# Fitting a nanobody to a DUF6993 protein

Target, a DUF6993 domain-containing protein from Microbacteriaceae: MVANGTAEQEKPFFDQVNGKLFASNGSANGRDIIDNLVASGFVKADMQVTPDKTSIGGNADSILFSVKIGDSCLLGQHGGAGYESSVQKALANGTCLIGKTRPIDW

Starting nanobody: QVQLVESGGGLVQVGGSLRLSCVVSGSDDDIILMGWYRQAPGKRREMVADIFQNGDANYAGSVKGRFTISRDNAKKTSYLQMNNVKPEDTGVYYCRLTSGSEYWGQGTQVTVSS

The site combined hydrophobic target residues (Leu64, Leu75, Leu91, Ile98) with polar ones on strands (Gln77, Glu84, Ser86, Gln88). Of the nanobody's binding loops, CDR1 covered target Leu91, CDR2 followed the Glu84 strand and CDR3 paired with the Ile98 loop. Numbering runs sequentially along each chain, without an antibody scheme.

All structures and outcomes here were computed, not measured. Each design added mutations to the incumbent, the best nanobody so far.

## The Ile98 loop and the polar strands

The first design changed serine 99 to leucine and serine 101 to valine in CDR3, and scored far below the start. Both serines had made backbone hydrogen bonds with target Ile98. Their replacements merely rested against target Ile98 and Lys100, suggesting that hydrophobic contact could not replace that pairing.

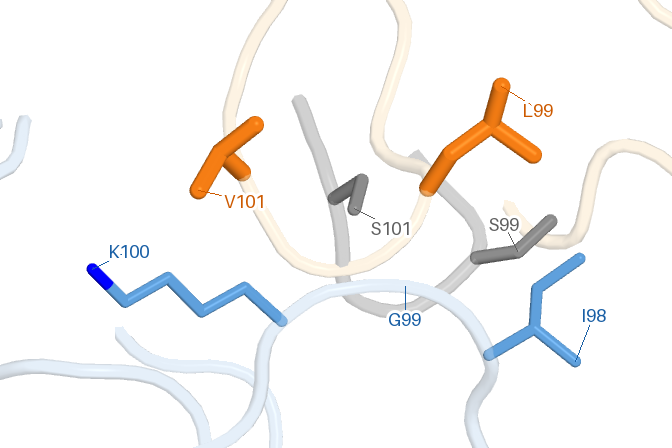
Serine 99 to leucine and serine 101 to valine (old side chains gray, new orange), with target Ile98, Gly99 and Lys100 in blue. Only one of the repeated predictions is pictured each time, with dashes for its possible hydrogen bonds; the text counts only contacts that most of the models share.

Isoleucine 32 to valine in CDR1, with glutamine 53 to serine in CDR2, scored above the start and became the incumbent. Val32 still touched target Leu75 and Leu91. Ser53 kept a backbone hydrogen bond to target Gln88 and added a side-chain bond, perhaps because its short hydroxyl group suited the distance.

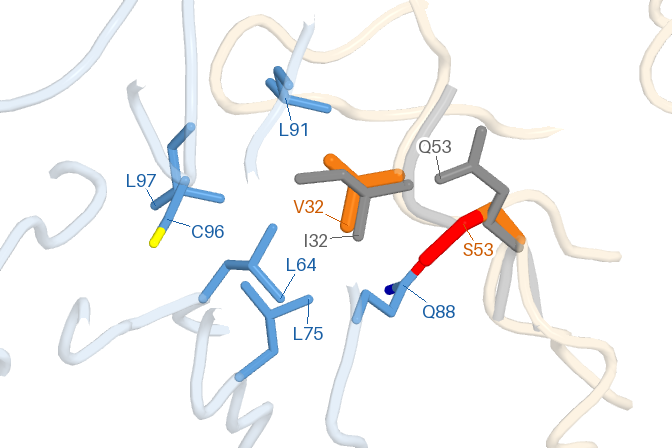
Isoleucine 32 to valine and glutamine 53 to serine, near target Leu75, Gln88 and Leu91.

Aspartate 50 to lysine in CDR2, plus serine 99 to proline, was predicted to be very harmful. Asp50 had hydrogen-bonded to target Gln77, and proline lacks the backbone NH that Ser99 could offer target Ile98. Either might have mattered, but no reliable complex emerged.

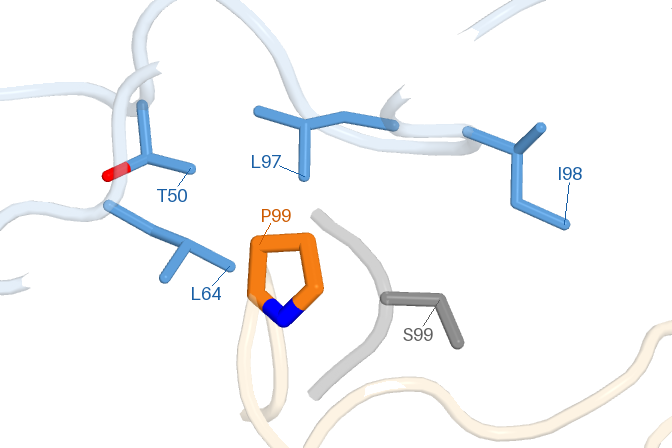
Serine 99 to proline, overlaid on the earlier pose near target Leu97 and Ile98.

Leucine 33 to histidine in CDR1 and aspartate 50 to tyrosine gave a design far inferior by the score. Its placement was uncertain. Both original residues lay near target Gln77 and Glu84, where rings may have been hard to accommodate.

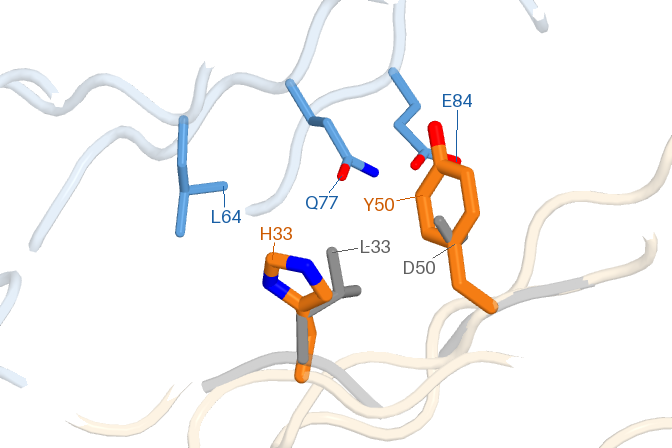
Leucine 33 to histidine and aspartate 50 to tyrosine, overlaid on the earlier pose near target Gln77 and Glu84.

Aspartate 29 to glutamate in CDR1 and asparagine 58 to phenylalanine in CDR2 were predicted to be helpful together, and both were kept. Glu29 stayed against target Ile98. Phe58 gave up a hydrogen bond to target Glu84 but still lay against it, possibly covering its nonpolar carbons, and binder Asp50 now packed there too.

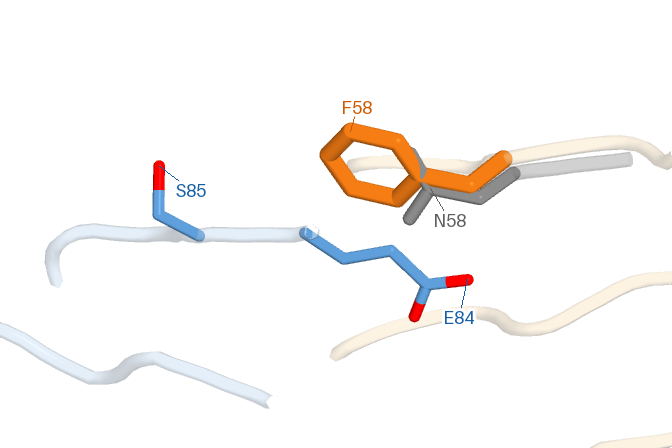
Asparagine 58 to phenylalanine, beside target Glu84 and Ser85.

With aspartate 56 to asparagine in CDR2 and serine 101 to glycine, the nanobody was predicted to bind much more weakly. Asp56 had hydrogen-bonded to target Ser86, and Ser101 to the target backbone at Ile98 and Lys100. Glycine may have loosened CDR3, though the model was too uncertain to tell.

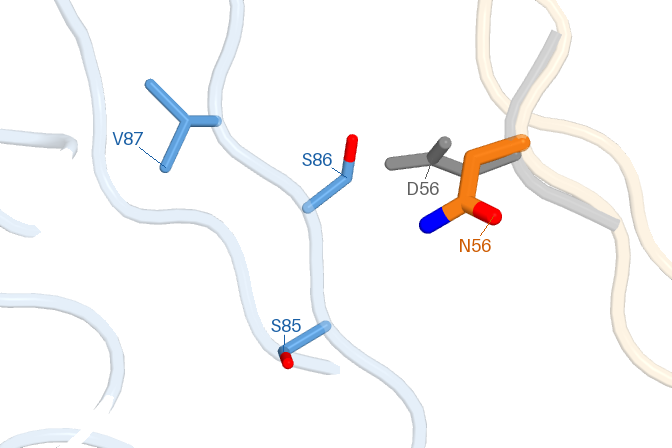
Aspartate 56 to asparagine, overlaid on the earlier pose near target Ser86.

## The Leu75 and Leu91 patch

Valine 32 to tyrosine with aspartate 50 to serine scored far below the incumbent. No dependable pose was found. Tyrosine may have been too large for valine's place against target Leu75 and Leu91, and serine too short to reach target Gln77.

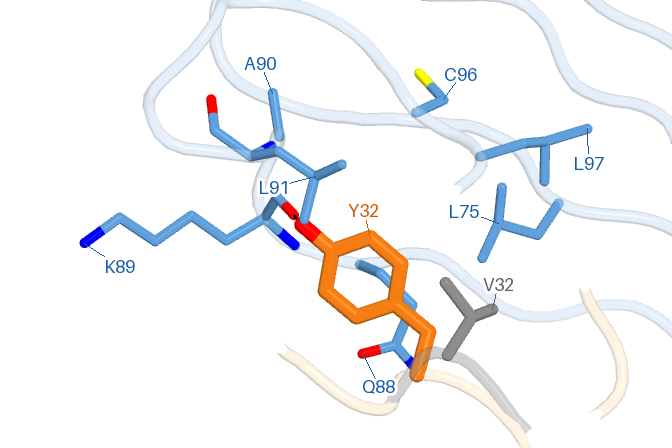
Valine 32 to tyrosine, near target Leu75, Gln88 and Leu91.

Pairing valine 32 to leucine with glycine 100 to tryptophan in CDR3 was predicted to be very harmful. Leu32 left target Leu75 and Leu91 for Leu97, and binder Asp30 lost target Leu91 and Ala92. Trp100 leaned on target Lys100, which glycine had only grazed, apparently too little compensation.

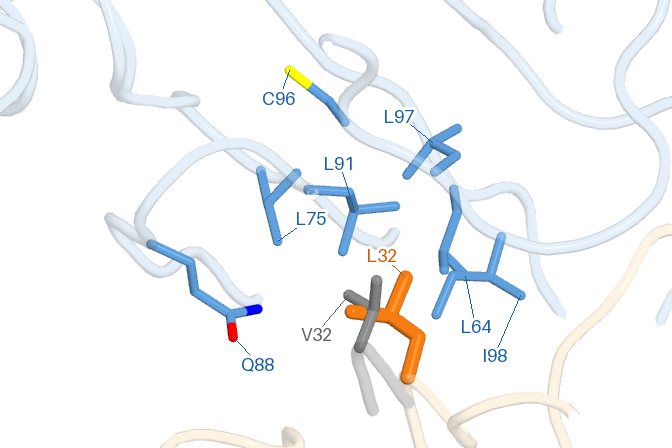
Valine 32 to leucine, among target Leu75, Leu91 and Leu97.

## Around Glu84 and the CDR3 turn

Phenylalanine 58 to lysine and serine 101 to proline proved far inferior by the score. Lys58 stayed against target Glu84 and hydrogen-bonded to the target backbone at Ala81 and Tyr83. Pro101 touched target Gly99 and Lys100 but lost serine's hydrogen bonds, which may have outweighed those gains.

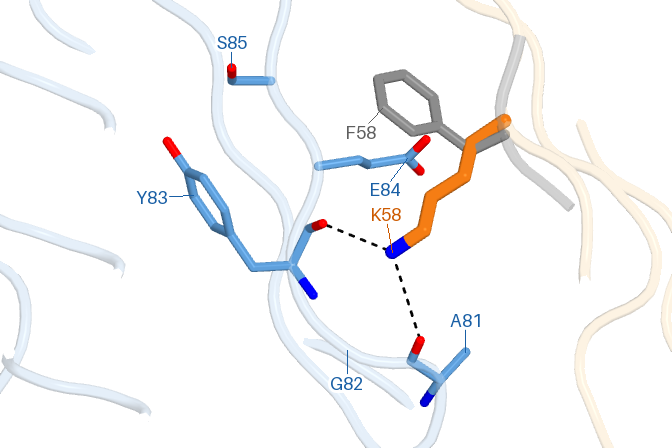
Phenylalanine 58 to lysine, near target Ala81, Tyr83 and Glu84.

Next came phenylalanine 52 to tryptophan in CDR2 and glycine 100 to serine, with much weaker predicted binding. The larger ring hydrogen-bonded to target Glu84 but lost target Ser85 and Gln88, while Ser100 made little contact. Binder Asp30 also came away from target Leu91 and Ala92, suggesting a disturbance across loops.

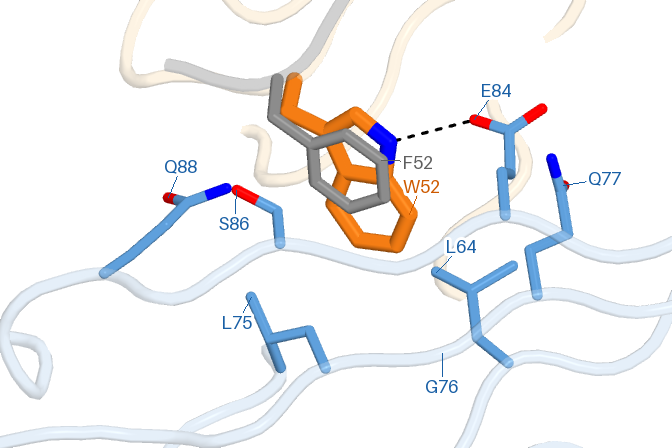
Phenylalanine 52 to tryptophan, near target Leu75, Gln77 and Glu84.

Aspartate 50 to serine with serine 53 to threonine scored below the incumbent. Ser50 replaced an acid-to-acid approach with a hydrogen bond to target Glu84, but lost target Gln77. Thr53 kept only the side-chain bond to target Gln88. The lost bonds may have been worth more than the relief from repulsion.

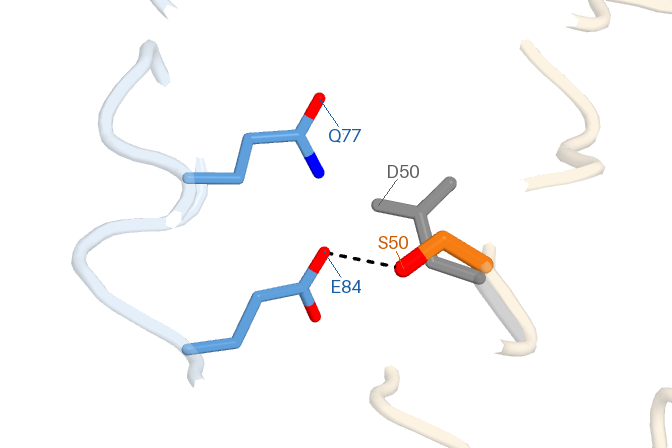
Aspartate 50 to serine, with target Gln77 and Glu84.

Leucine 33 to arginine and phenylalanine 58 to tyrosine were predicted to be very harmful together. Leu33 had rested on target Gln77 and Phe58 on target Glu84. Both replacements were larger and more polar, but without a trustworthy structure the cause stayed unclear.

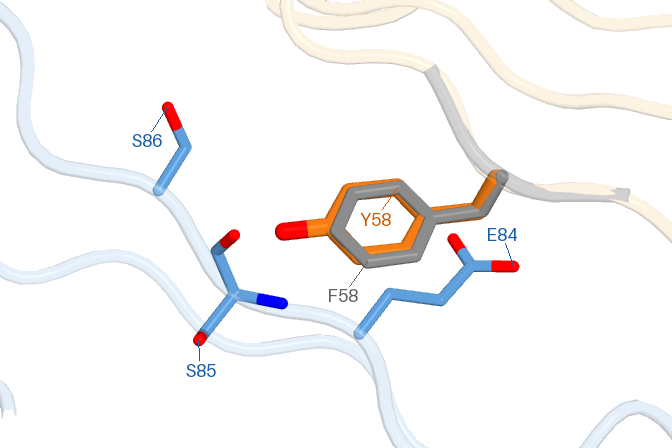
Phenylalanine 58 to tyrosine, overlaid on the earlier pose near target Glu84 and Ser85.

A design carrying phenylalanine 58 to valine and glycine 100 to serine scored far below the incumbent. It could not be placed reliably. Valine would offer target Glu84 less surface than the ring had, and serine might restrict the CDR3 backbone.

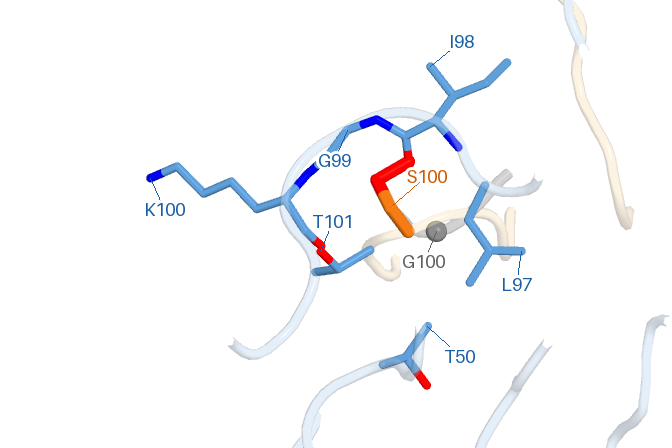
Glycine 100 to serine, near target Ile98, Gly99 and Lys100.

Leucine 33 to phenylalanine, also with glycine 100 to serine, was far inferior by the score. Phe33 retained contact with target Gln77, but binder Arg96 lost its hydrogen bond there, possibly through crowding. Ser100 made no lasting contact, and binder Val32 lost target Leu75.

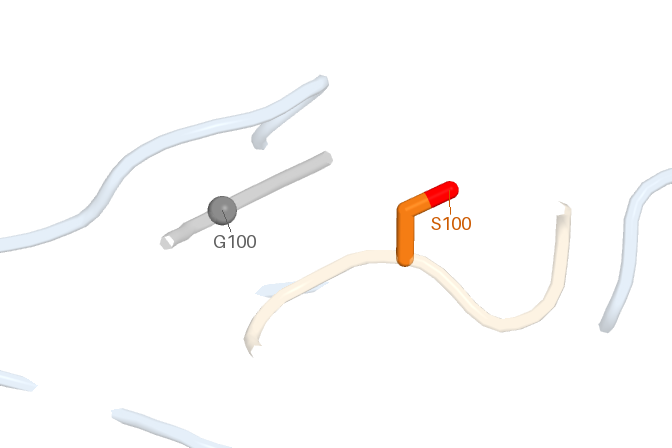
Glycine 100 to serine, with the old binder overlaid on the new pose.

## Between Leu64 and Gln88

Phenylalanine 52 to tyrosine and serine 99 to tyrosine produced a design predicted to bind much more weakly. Tyr52 gained a hydrogen bond to target Glu84 but covered less of that strand. Tyr99 still touched target Ile98 without the backbone bond, and CDR1 contacts thinned, so the added bulk may have unsettled the fit.

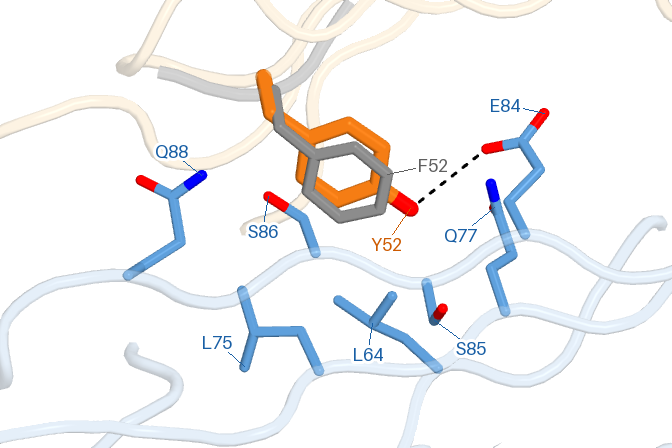
Phenylalanine 52 to tyrosine, near target Leu75, Glu84 and Ser86.

Combining valine 32 to tyrosine with glycine 100 to aspartate was predicted to be very harmful. The nanobody shifted: Tyr32 traded target Leu75 for Gln88, Asp100 found no steady partner, and framework Arg45 lost its salt bridge to target Asp61.

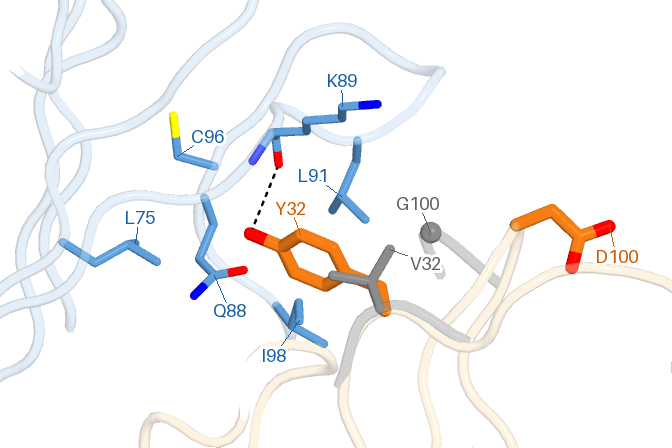
Valine 32 to tyrosine and glycine 100 to aspartate, with the old binder overlaid on the new pose near target Gln88 and Leu91.

Asparagine 54 to valine in CDR2 with threonine 98 to phenylalanine in CDR3 was superior by the score and became the incumbent. Val54 stayed against target Gln88 but surrendered hydrogen bonds to target Ser86 and Val87. Where threonine had only brushed target Leu64, Phe98 packed against it and target Thr50. Burying that surface plausibly repaid the lost bonds, although neither mutation was tested alone.

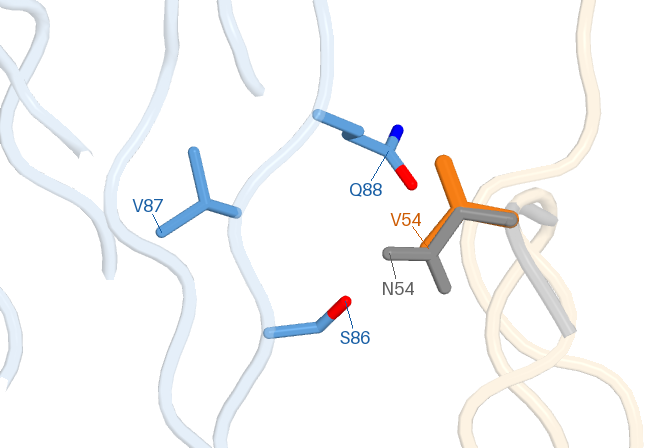
Asparagine 54 to valine, beside target Ser86, Val87 and Gln88.

Phenylalanine 52 to tyrosine with glycine 100 to serine scored far below this incumbent. Phe52 had covered target Leu75 and the Glu84 strand, and Gly100 had by now formed a backbone hydrogen bond with target Ile98. Either could have been disrupted, but the model gave no credible arrangement.

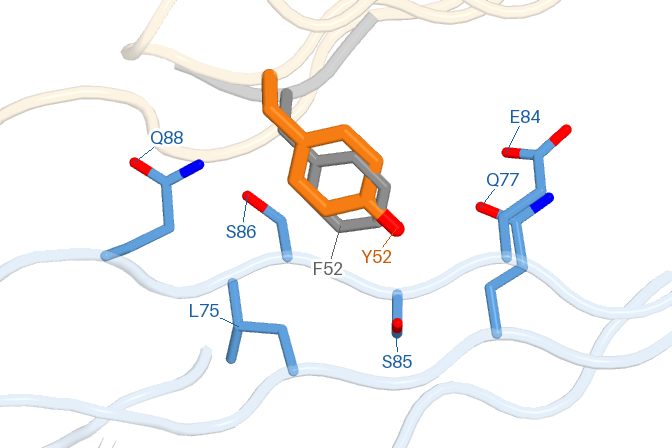
Phenylalanine 52 to tyrosine, among target Leu75, Glu84, Ser85 and Ser86.

## The whole interface

The best design carried Glu29, Val32, Ser53, Val54, Phe58 and Phe98, and scored far above the start with a confidently predicted interface.

Its sequence: QVQLVESGGGLVQVGGSLRLSCVVSGSDEDIVLMGWYRQAPGKRREMVADIFSVGDAFYAGSVKGRFTISRDNAKKTSYLQMNNVKPEDTGVYYCRLFSGSEYWGQGTQVTVSS

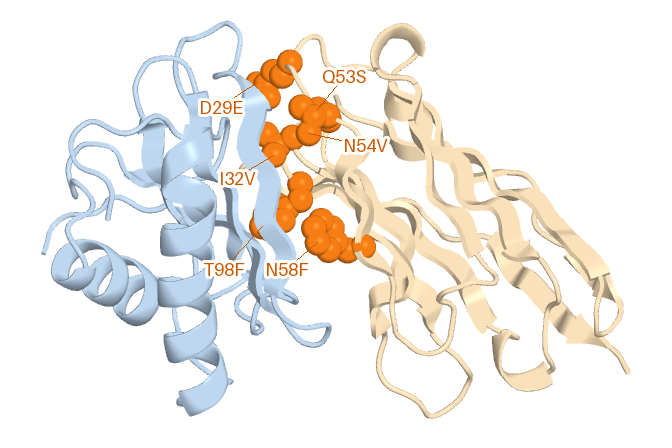
The final complex, with the target pale blue, the binder pale orange and mutated side chains as orange spheres.

Because mutations came in pairs, preferences at single positions remain inferences. The predictions favored a compact Ser99, Gly100 and Ser101 segment, with its backbone bonded to target Ile98, beside an aromatic Phe98 over target Thr50 and Leu64. In CDR1, they favored a small branched Val32 against target Leu75 and Leu91, with Asp30 holding target Ala92.

Along the polar strands, they favored plain phenyl rings at binder positions 52 and 58, Val54 against target Gln88, and short hydrogen-bonding side chains: Asp50, Ser53 and Asp56 for target Gln77, Gln88 and Ser86, respectively. Binder Arg45 paired with target Asp61, and binder Arg96 with target Ser62 and Gln77.

The predictions argued against bulkier side chains at binder positions 32, 33 and 52, against replacing Asp50 merely because an acid lay nearby, and against altering positions 99 to 101. New hydrogen bonds did not rescue designs that disturbed that segment.